# Antibody variants against a Streptomycetaceae phosphopantetheine-binding protein

The binder covers a glutamate-rich helix, the basic loop that follows it and neighbouring helical surface on its target, a phosphopantetheine-binding protein from Streptomycetaceae. All structures and outcomes here are computed predictions, not measurements, and real binding may differ.

Target sequence: MSQGQLSNSAERPVEEVAELWTALLHRKSVPHDVSFIELGGDSLLIIALLEEIEGRFGVYLEAEEVLEDLTVTGIATAIAGARQAG

Starting antibody Fv: VH: EVQLVESGGGLVQPGGSLRLSCAASGFTFRYSLMNWVRQAPGKGLEWVGEIWSATHGATTHYAESVKGRFTISRDDSKNSLYLQMNSLKTEDTAVYYCARFPPASGNGGPDIVNMAPWGQGTTVTVSS VL: DIVMTQTPLSLSVTPGQPASISCKSSQSLQDEYGDTFLNWVLQKPGQSPQRLIYEVSKRDSGVPDRFSGSGSGTDFTLKISRVEAEDVGVYYCMQMLTLTTFGQGTKLEIK

Computed backbone of the complex, before any changes:
Amino acid sequence: MSQGQLSNSAERPVEEVAELWTALLHRKSVPHDVSFIELGGDSLLIIALLEEIEGRFGVYLEAEEVLEDLTVTGIATAIAGARQAG
Amino acid sequence: EVQLVESGGGLVQPGGSLRLSCAASGFTFRYSLMNWVRQAPGKGLEWVGEIWSATHGATTHYAESVKGRFTISRDDSKNSLYLQMNSLKTEDTAVYYCARFPPASGNGGPDIVNMAPWGQGTTVTVSS
Amino acid sequence: DIVMTQTPLSLSVTPGQPASISCKSSQSLQDEYGDTFLNWVLQKPGQSPQRLIYEVSKRDSGVPDRFSGSGSGTDFTLKISRVEAEDVGVYYCMQMLTLTTFGQGTKLEIK
């Protein structure tokens, strides 16, 4: 009866990714469909973001794919996709 | 599941000190803006203070009623939040909650997959 | 500090009837990016508080759709379309734009 690892969709960690955005950008909230760069992320913060994604979520994301949709939603979706592929 | 568990409450005399702890699990504590909120007997909720992620130096802010007497700290390696209370007054008698207020979104739907629970609270009684 | 004012402070409702709670802030709760920092919190008798609504109108997971939030700027409303016995408790509006402030609370009772 459990929804084990065979559920029909990978859970997207939207809330946790949003918290990572808020921690890096010093905000209490962020829109989920606006890019990290448009919200004031600079190159050092992007490096920190990518390091946290690999370290916390245990996935490797293709840099070009990530940079095309560097939003909370885009990253949460990419993490879910990478977990299914892995 | 997200859990917050407060401890360290008790009976203390006016002018005394007490340290509260909050153990966190089920979320990435080091990212979170954490809060202390209290509720005096028969009264409403009163915000006590906050501590930001260590990414920004773990900056703290306090309600005026406790400023200078209370200190919030965090230990991200232990997923723990602390409230050091000094120079306690009878008016500080309350149930103390730790709370996580997850970030708001300016758009998009409610993709919240984790609850934002408050802890169960720990009771501090300041009485002679 | 941003002052949050709730009305009414107490509300007695027949089961199945609607309820409405108003919350007004002393200044706009919208930031420069368009986010509005208004939440609703329920404390049921003998329980810890729990969030019901975030960002004015978004329901937390597990919150029944009979709860709805609305408003903008400085004026906000929580509505319960059909009150049930389990809805008794104290409802607080809460802002987190500048520090954090709660309204006084609205006690909902069944009559």

Numbering is sequential along each chain and follows no antibody scheme. Binder residues carry the label VH or VL, and unlabelled residues belong to the target. Each round mutates the running best, initially the starting design, and is compared with it.

## The helix and the basic loop

Round 1 makes two VH mutations, L to I at position 33 and S to D at position 53. The leucine rests against K28 and the serine against A23. The pair is predicted to destabilize the complex severely. No reliable binding arrangement emerges, so contacts cannot show which mutation is responsible.

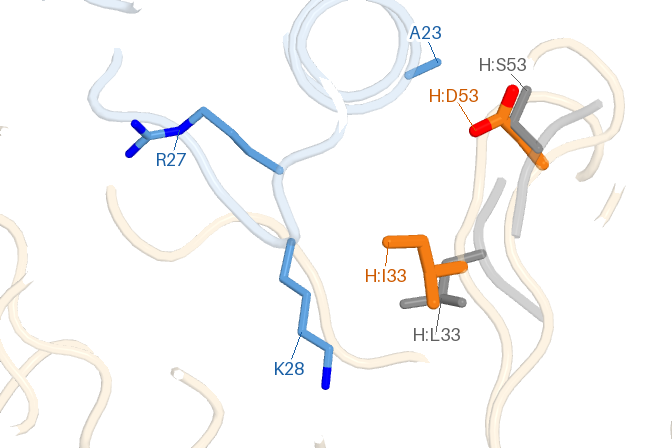
VH L to I at position 33 and S to D at position 53, with old side chains gray, new ones orange, and target A23, R27 and K28 blue. Dashes in these pictures mark polar contacts in a single prediction; the text follows the consensus of the predictions, so the two can differ.

Round 2 combines R to Y at VH position 30 with F to Q at VL position 37. The arginine forms a salt bridge with E52, and the phenylalanine covers K28 and S29. The variant is expected to be a weaker binder. The tyrosine only grazes E52, the glutamine hydrogen-bonds to S29, and VL M96 loses its backbone bond to K28. The new bond probably cannot replace both charge pairing and aromatic packing.

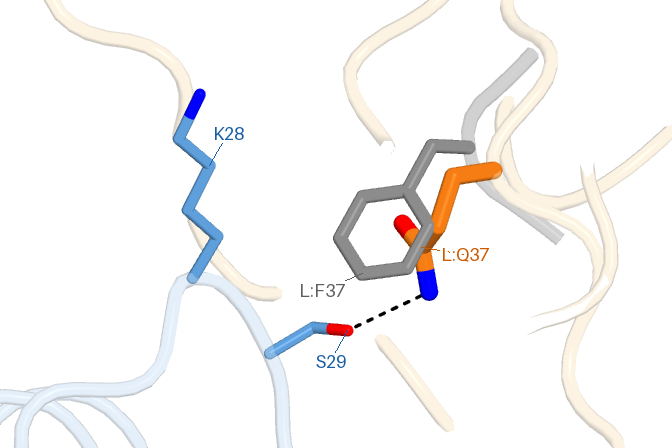
F to Q at VL position 37, beside K28 and S29.

Round 3 changes VH by H to R at position 56, P to G at position 102 and A to Y at position 104. The histidine hydrogen-bonds to H26 and the backbone of A23 and L24, the proline meets E15, and the alanine brushes S29 and V30. The predicted effect is strongly negative. The binder cannot be placed with confidence, leaving the cause open.

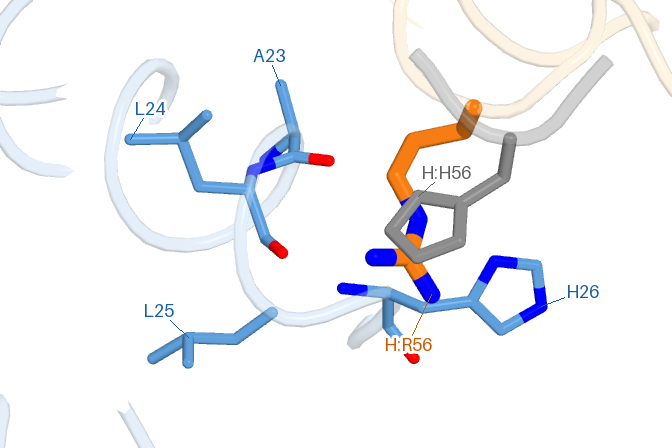
H to R at VH position 56, overlaid on the earlier pose near A23, L24 and H26.

Round 4 tests S to Y at VH position 32, where serine hydrogen-bonds to E19. This is expected to reduce affinity sharply. There is no dependable pose, but a plausible reading is that the bulky ring cannot fit where a small hydroxyl sits against the helix.

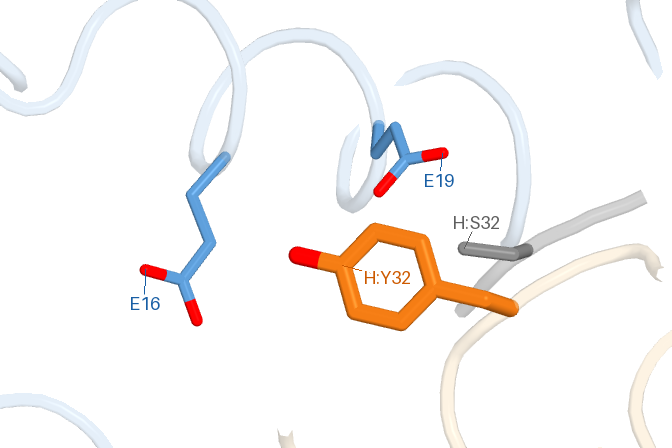
S to Y at VH position 32, overlaid on the earlier pose near E16 and E19.

Round 5 tests Y to F at VL position 33, where tyrosine lies against R27. The mutation is predicted to stabilize the complex and enters the running best. The phenylalanine keeps R27 and adds P31, V34 and L39, although VH P103 leaves S29. Without a hydroxyl that needs water or a polar partner, the ring probably settles more easily into this nonpolar patch.

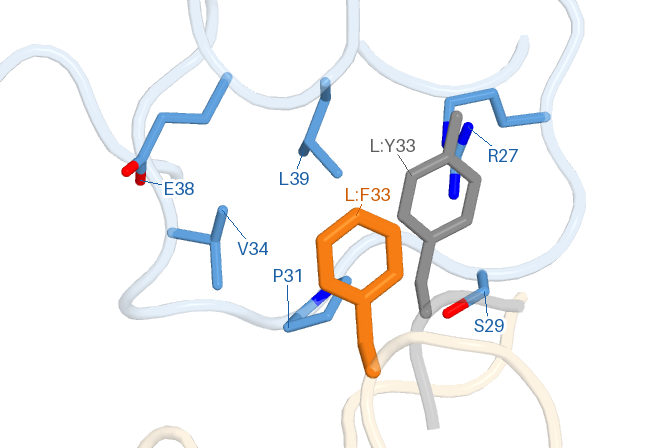
Y to F at VL position 33, among R27, P31, V34 and L39.

## CDR-H2 and CDR-H3 along the helix

Round 6 alters VH by E to L at position 50, A to L at position 104 and S to D at position 105. The glutamate pairs with K28, the alanine makes backbone hydrogen bonds with K28 and V30, and the serine touches H32. The variant is expected to be a much weaker binder, and its placement is uncertain. Losing a salt bridge and bringing aspartate toward an acidic helix may both contribute.

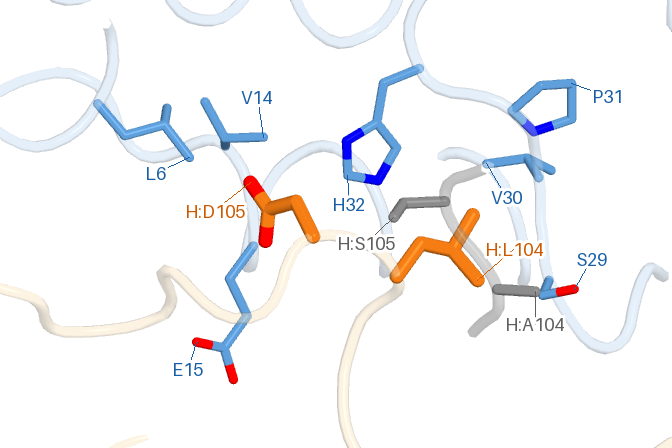
VH A to L at position 104 and S to D at position 105, near E15, V30 and H32.

Round 7 pairs H to P at position 56 with S to T at position 105, both in VH. The histidine contacts L24 and H26 and bonds to the L24 backbone, while the serine touches H32. The predicted effect is positive, and both mutations carry forward. The binder shifts, with proline against H26 and L45, and threonine against E15, A18 and E19 while its backbone bonds to H32. VH S53 gains hydrogen bonds to A23 and H26, whereas VH T28 loses those to E16 and R56. Threonine's extra methyl may improve the fit to the helix, but neither mutation is tested alone.

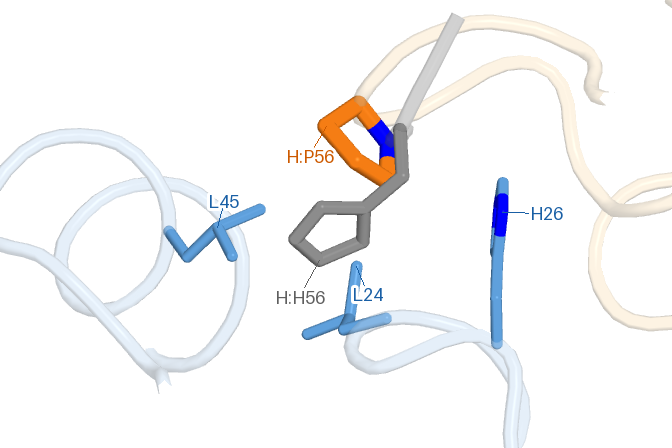
H to P at VH position 56, with the old binder overlaid on the new pose near L24, H26 and L45.

Round 8 makes T to P at position 28 and T to S at position 105 in VH. The first threonine skims R56, and the second spans E15, A18, E19 and H32. The pair is predicted to destabilize the complex greatly. Proline still skims R56, but serine retains only a faint contact with E15, and VH Y31 leaves E19 and R56. This suggests the methyl at VH position 105 matters, though proline could also distort CDR-H1.

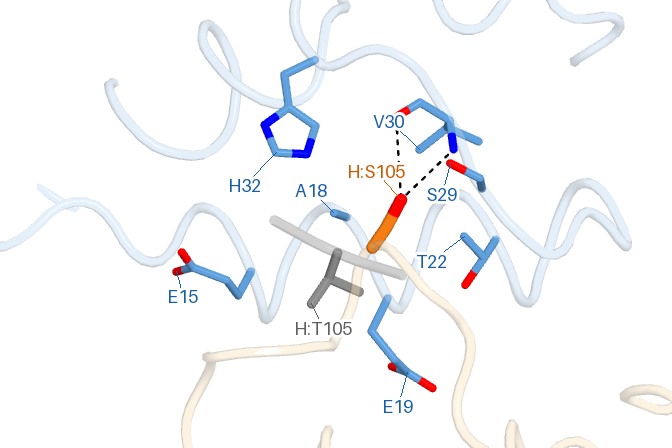
T to S at VH position 105, near E15, A18, E19 and H32.

Round 9 combines S to A at position 53, T to S at position 105 and V to Y at position 113 in VH. The original serine bonds to A23 and H26, the threonine holds the helix and H32, and the valine contacts E15, E16 and E19. The set is expected to reduce affinity. Tyrosine adds a hydrogen bond to E16, but alanine loses the side-chain bonds and the new serine has no lasting contact. These losses apparently outweigh the gain.

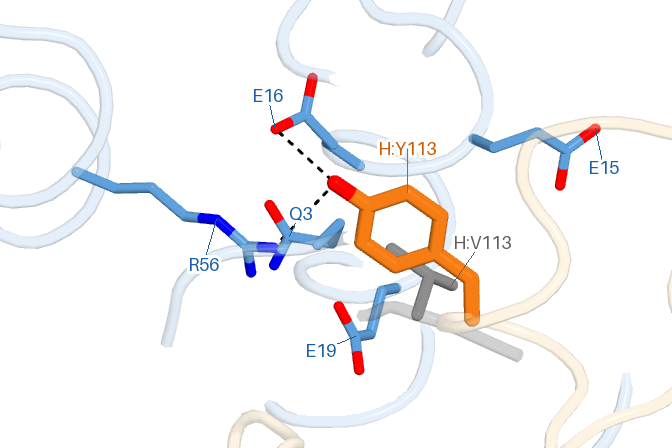
V to Y at VH position 113, facing E15, E16 and E19.

Round 10 combines T to L at position 55, A to I at position 104 and G to R at position 109 in VH. The threonine touches L24 and bonds through its backbone to H26, the alanine shares a backbone bond with K28, and the glycine grazes E15. The set is expected to enhance affinity and becomes the running best. Leucine reaches L24 and E52, isoleucine keeps the K28 bond and adds S29, and the arginine backbone bonds to E15. VH T59 gains packing with H26, while VH S53 loses its side-chain bonds. The larger aliphatic groups may fill the interface better, although credit cannot be divided.

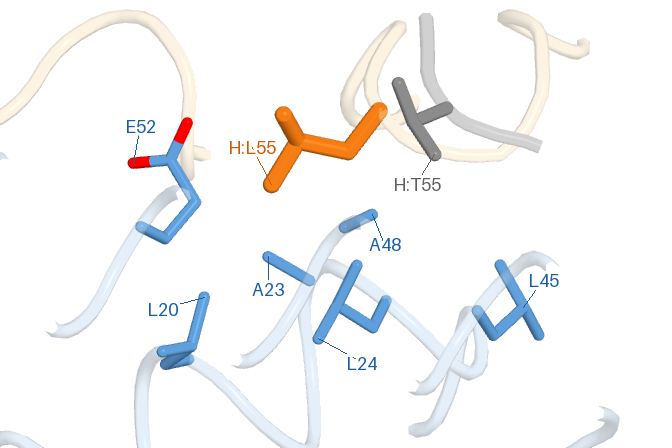
T to L at VH position 55, near L20, L24, L45 and E52.

## CDR-H3 and the surrounding contacts

Round 11 tests P to Y at VH position 103, where proline sits against T22 and K28. The predicted effect is negative. Tyrosine keeps both partners, but VH T105 loses its hold on E15 and E19. Proline's constrained backbone probably helps position the rest of the loop.

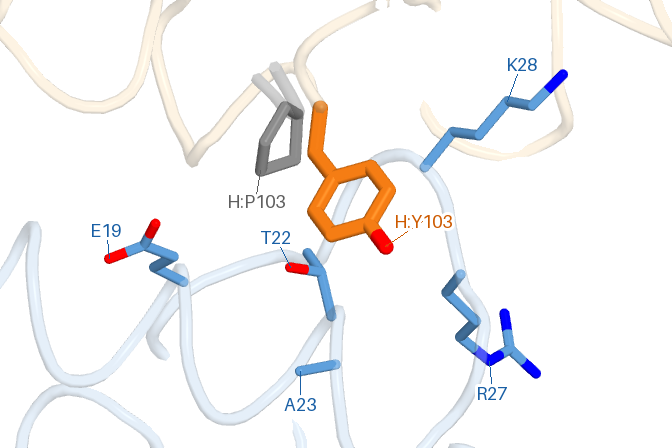
P to Y at VH position 103, beside T22 and K28.

Round 12 makes Y to E at VH position 31, P to D at VH position 103 and L to Y at VL position 99. The tyrosine spans E19, L20, A23, E52 and R56, the proline meets T22 and K28, and the leucine backbone bonds to K28. A weaker binder is expected. Glutamate forms a salt bridge with R56 but lies close to E19 and E52, which likely repel it. Aspartate finds no stable partner, while the VL backbone bond survives the change of side chain.

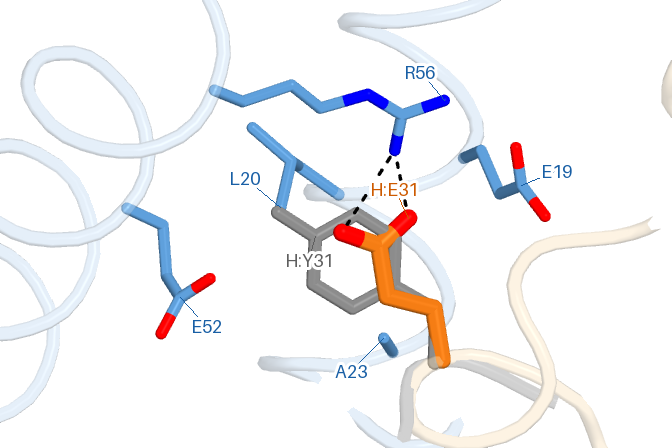
Y to E at VH position 31, among E19, L20, A23, E52 and R56.

Round 13 pairs I to G at position 104 with N to S at position 107 in VH. The isoleucine engages K28 and S29, and the asparagine backbone bonds to E15. The mutations are predicted to destabilize the complex. Glycine makes no persistent contact, serine touches E15 without the bond, and VH T105 trades E15 and A18 for S29. Added flexibility may let the loop slip.

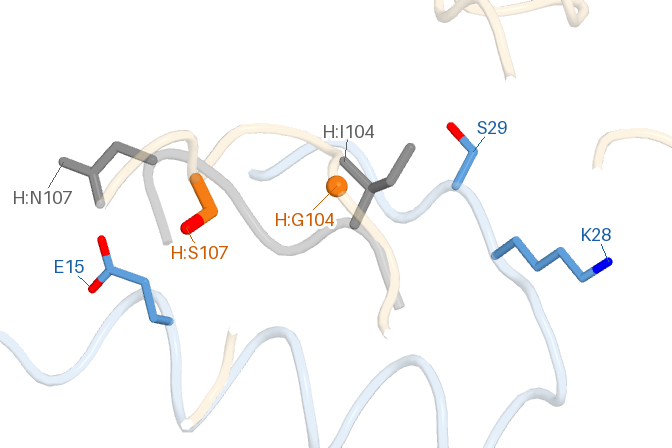
VH I to G at position 104 and N to S at position 107, near E15, K28 and S29.

Round 14 makes G to R at VH position 57 and F to D at VL position 37. The glycine brushes H26, and the phenylalanine lies against K28. This is expected to reduce affinity. Arginine remains marginal, aspartate has no sustained contact, and CDR-H3 loses hydrogen bonds to E15. Together with round 2, this suggests that the ring usefully covers the lysine's aliphatic stem, though neither round isolates it.

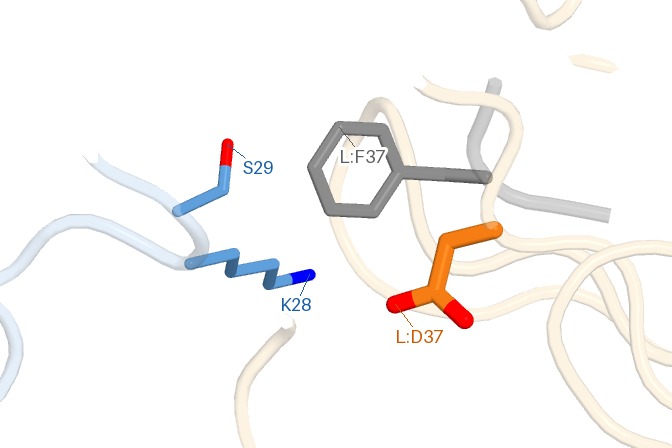
F to D at VL position 37, beside K28 and S29.

## The surface around E52 and R56

Round 15 pairs Y to W at position 31 with I to A at position 104 in VH. The tyrosine covers E19, L20, A23, E52 and R56 and hydrogen-bonds to E52, while the isoleucine engages K28 and S29. The predicted effect is about neutral, and the running best stays. Tryptophan reproduces the tyrosine's contacts, and alanine keeps the K28 backbone bond. VH T28 gains a bond to R56 as CDR-H3 loses bonds to E15. Either aromatic donor seems to suit this site, unless opposing effects cancel.

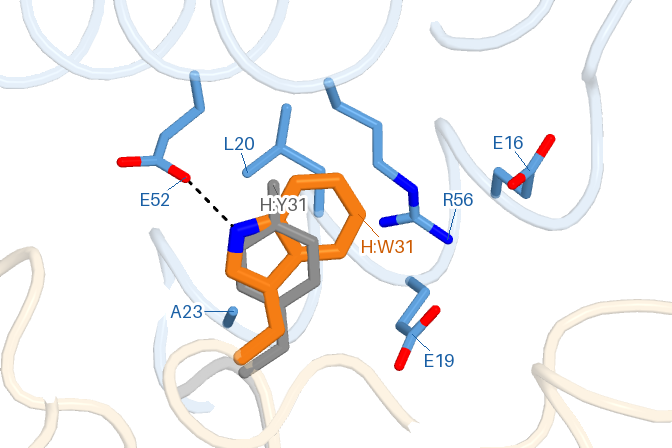
Y to W at VH position 31, among E19, L20, A23, E52 and R56.

Round 16 makes G to N at position 57 and V to R at position 113 in VH. The glycine grazes H26, and the valine rests on E16 and E19. The variant is expected to be a weaker binder. Asparagine adds little, and arginine forms a salt bridge with E16 but approaches R56. VH Y31 loses packing with E52, and VH P56 trades L24 and H26 for L45. Repulsion and disturbed packing may outweigh the new charge pair.

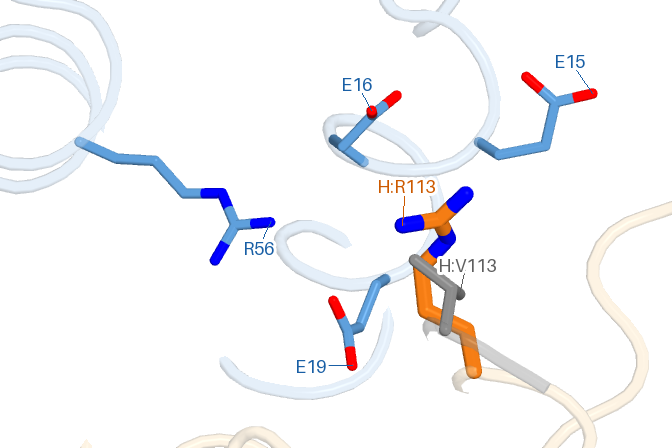
V to R at VH position 113, near E15, E16, E19 and R56.

Round 17 changes VH by L to H at position 55, I to Q at position 104 and N to K at position 107. The leucine contacts L24 and E52, the isoleucine K28 and S29, and the asparagine backbone E15. The predicted effect is negative. Histidine keeps L24 and gains a backbone bond to H26 but leaves E52. Glutamine retains only the K28 bond, and lysine scarcely reaches E15. The loss of aliphatic packing is a plausible contributor.

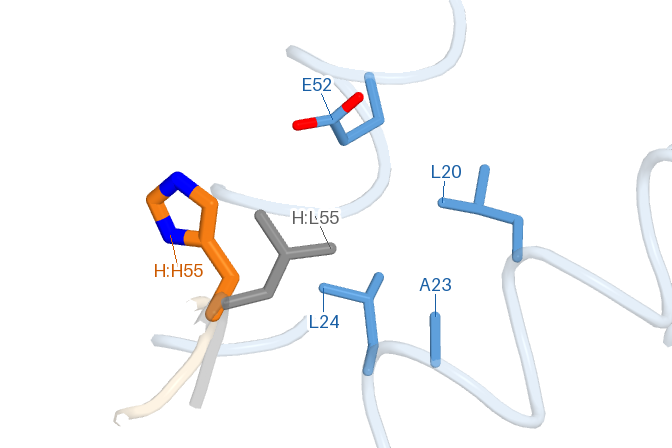
L to H at VH position 55, near L20, A23, L24 and E52.

## The whole interface

The best design is that of round 10, which is expected to be a much stronger binder than the start. It carries VL F33 with VH L55, P56, I104, T105 and R109.

Final design: VH: EVQLVESGGGLVQPGGSLRLSCAASGFTFRYSLMNWVRQAPGKGLEWVGEIWSALPGATTHYAESVKGRFTISRDDSKNSLYLQMNSLKTEDTAVYYCARFPPITGNGRPDIVNMAPWGQGTTVTVSS VL: DIVMTQTPLSLSVTPGQPASISCKSSQSLQDEFGDTFLNWVLQKPGQSPQRLIYEVSKRDSGVPDRFSGSGSGTDFTLKISRVEAEDVGVYYCMQMLTLTTFGQGTKLEIK

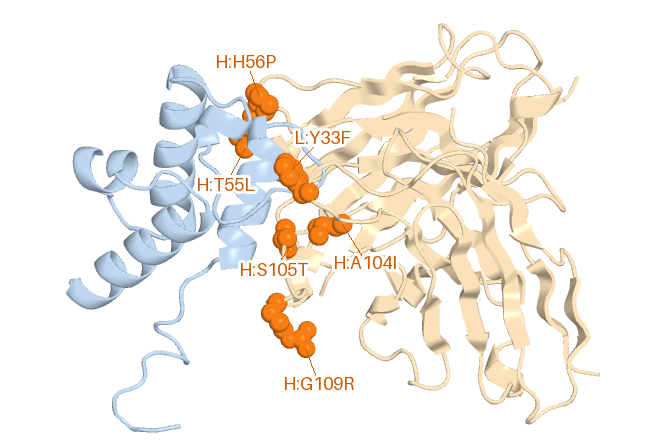
The final complex, with the target pale blue, the binder pale orange and side chains that differ from the start as orange spheres.

Along the helices, the predictions favor an aromatic hydrogen-bond donor at VH position 31, with VH R30 and VH R100 pairing with E52 and E19. In CDR-H3, they favor proline at VH position 103 and threonine at VH position 105, alongside backbone bonds to K28 and E15. Isoleucine or alanine appears to serve at VH position 104, and compact valine at VH position 113.

Around the basic loop, they favor largely nonpolar cover: VL F33 on P31 and L39, VL F37 on K28, VH W52 across H26 to K28, and VH L55 and VH P56 at L24. Several of these preferences rest on combined mutations or on modelled contacts alone.

The predictions argue against a bulky ring at VH position 32, an acid between E19 and E52, arginine close to R56, and changes that loosen CDR-H3. A new hydrogen bond or salt bridge seems worth little here when it costs the surrounding packing.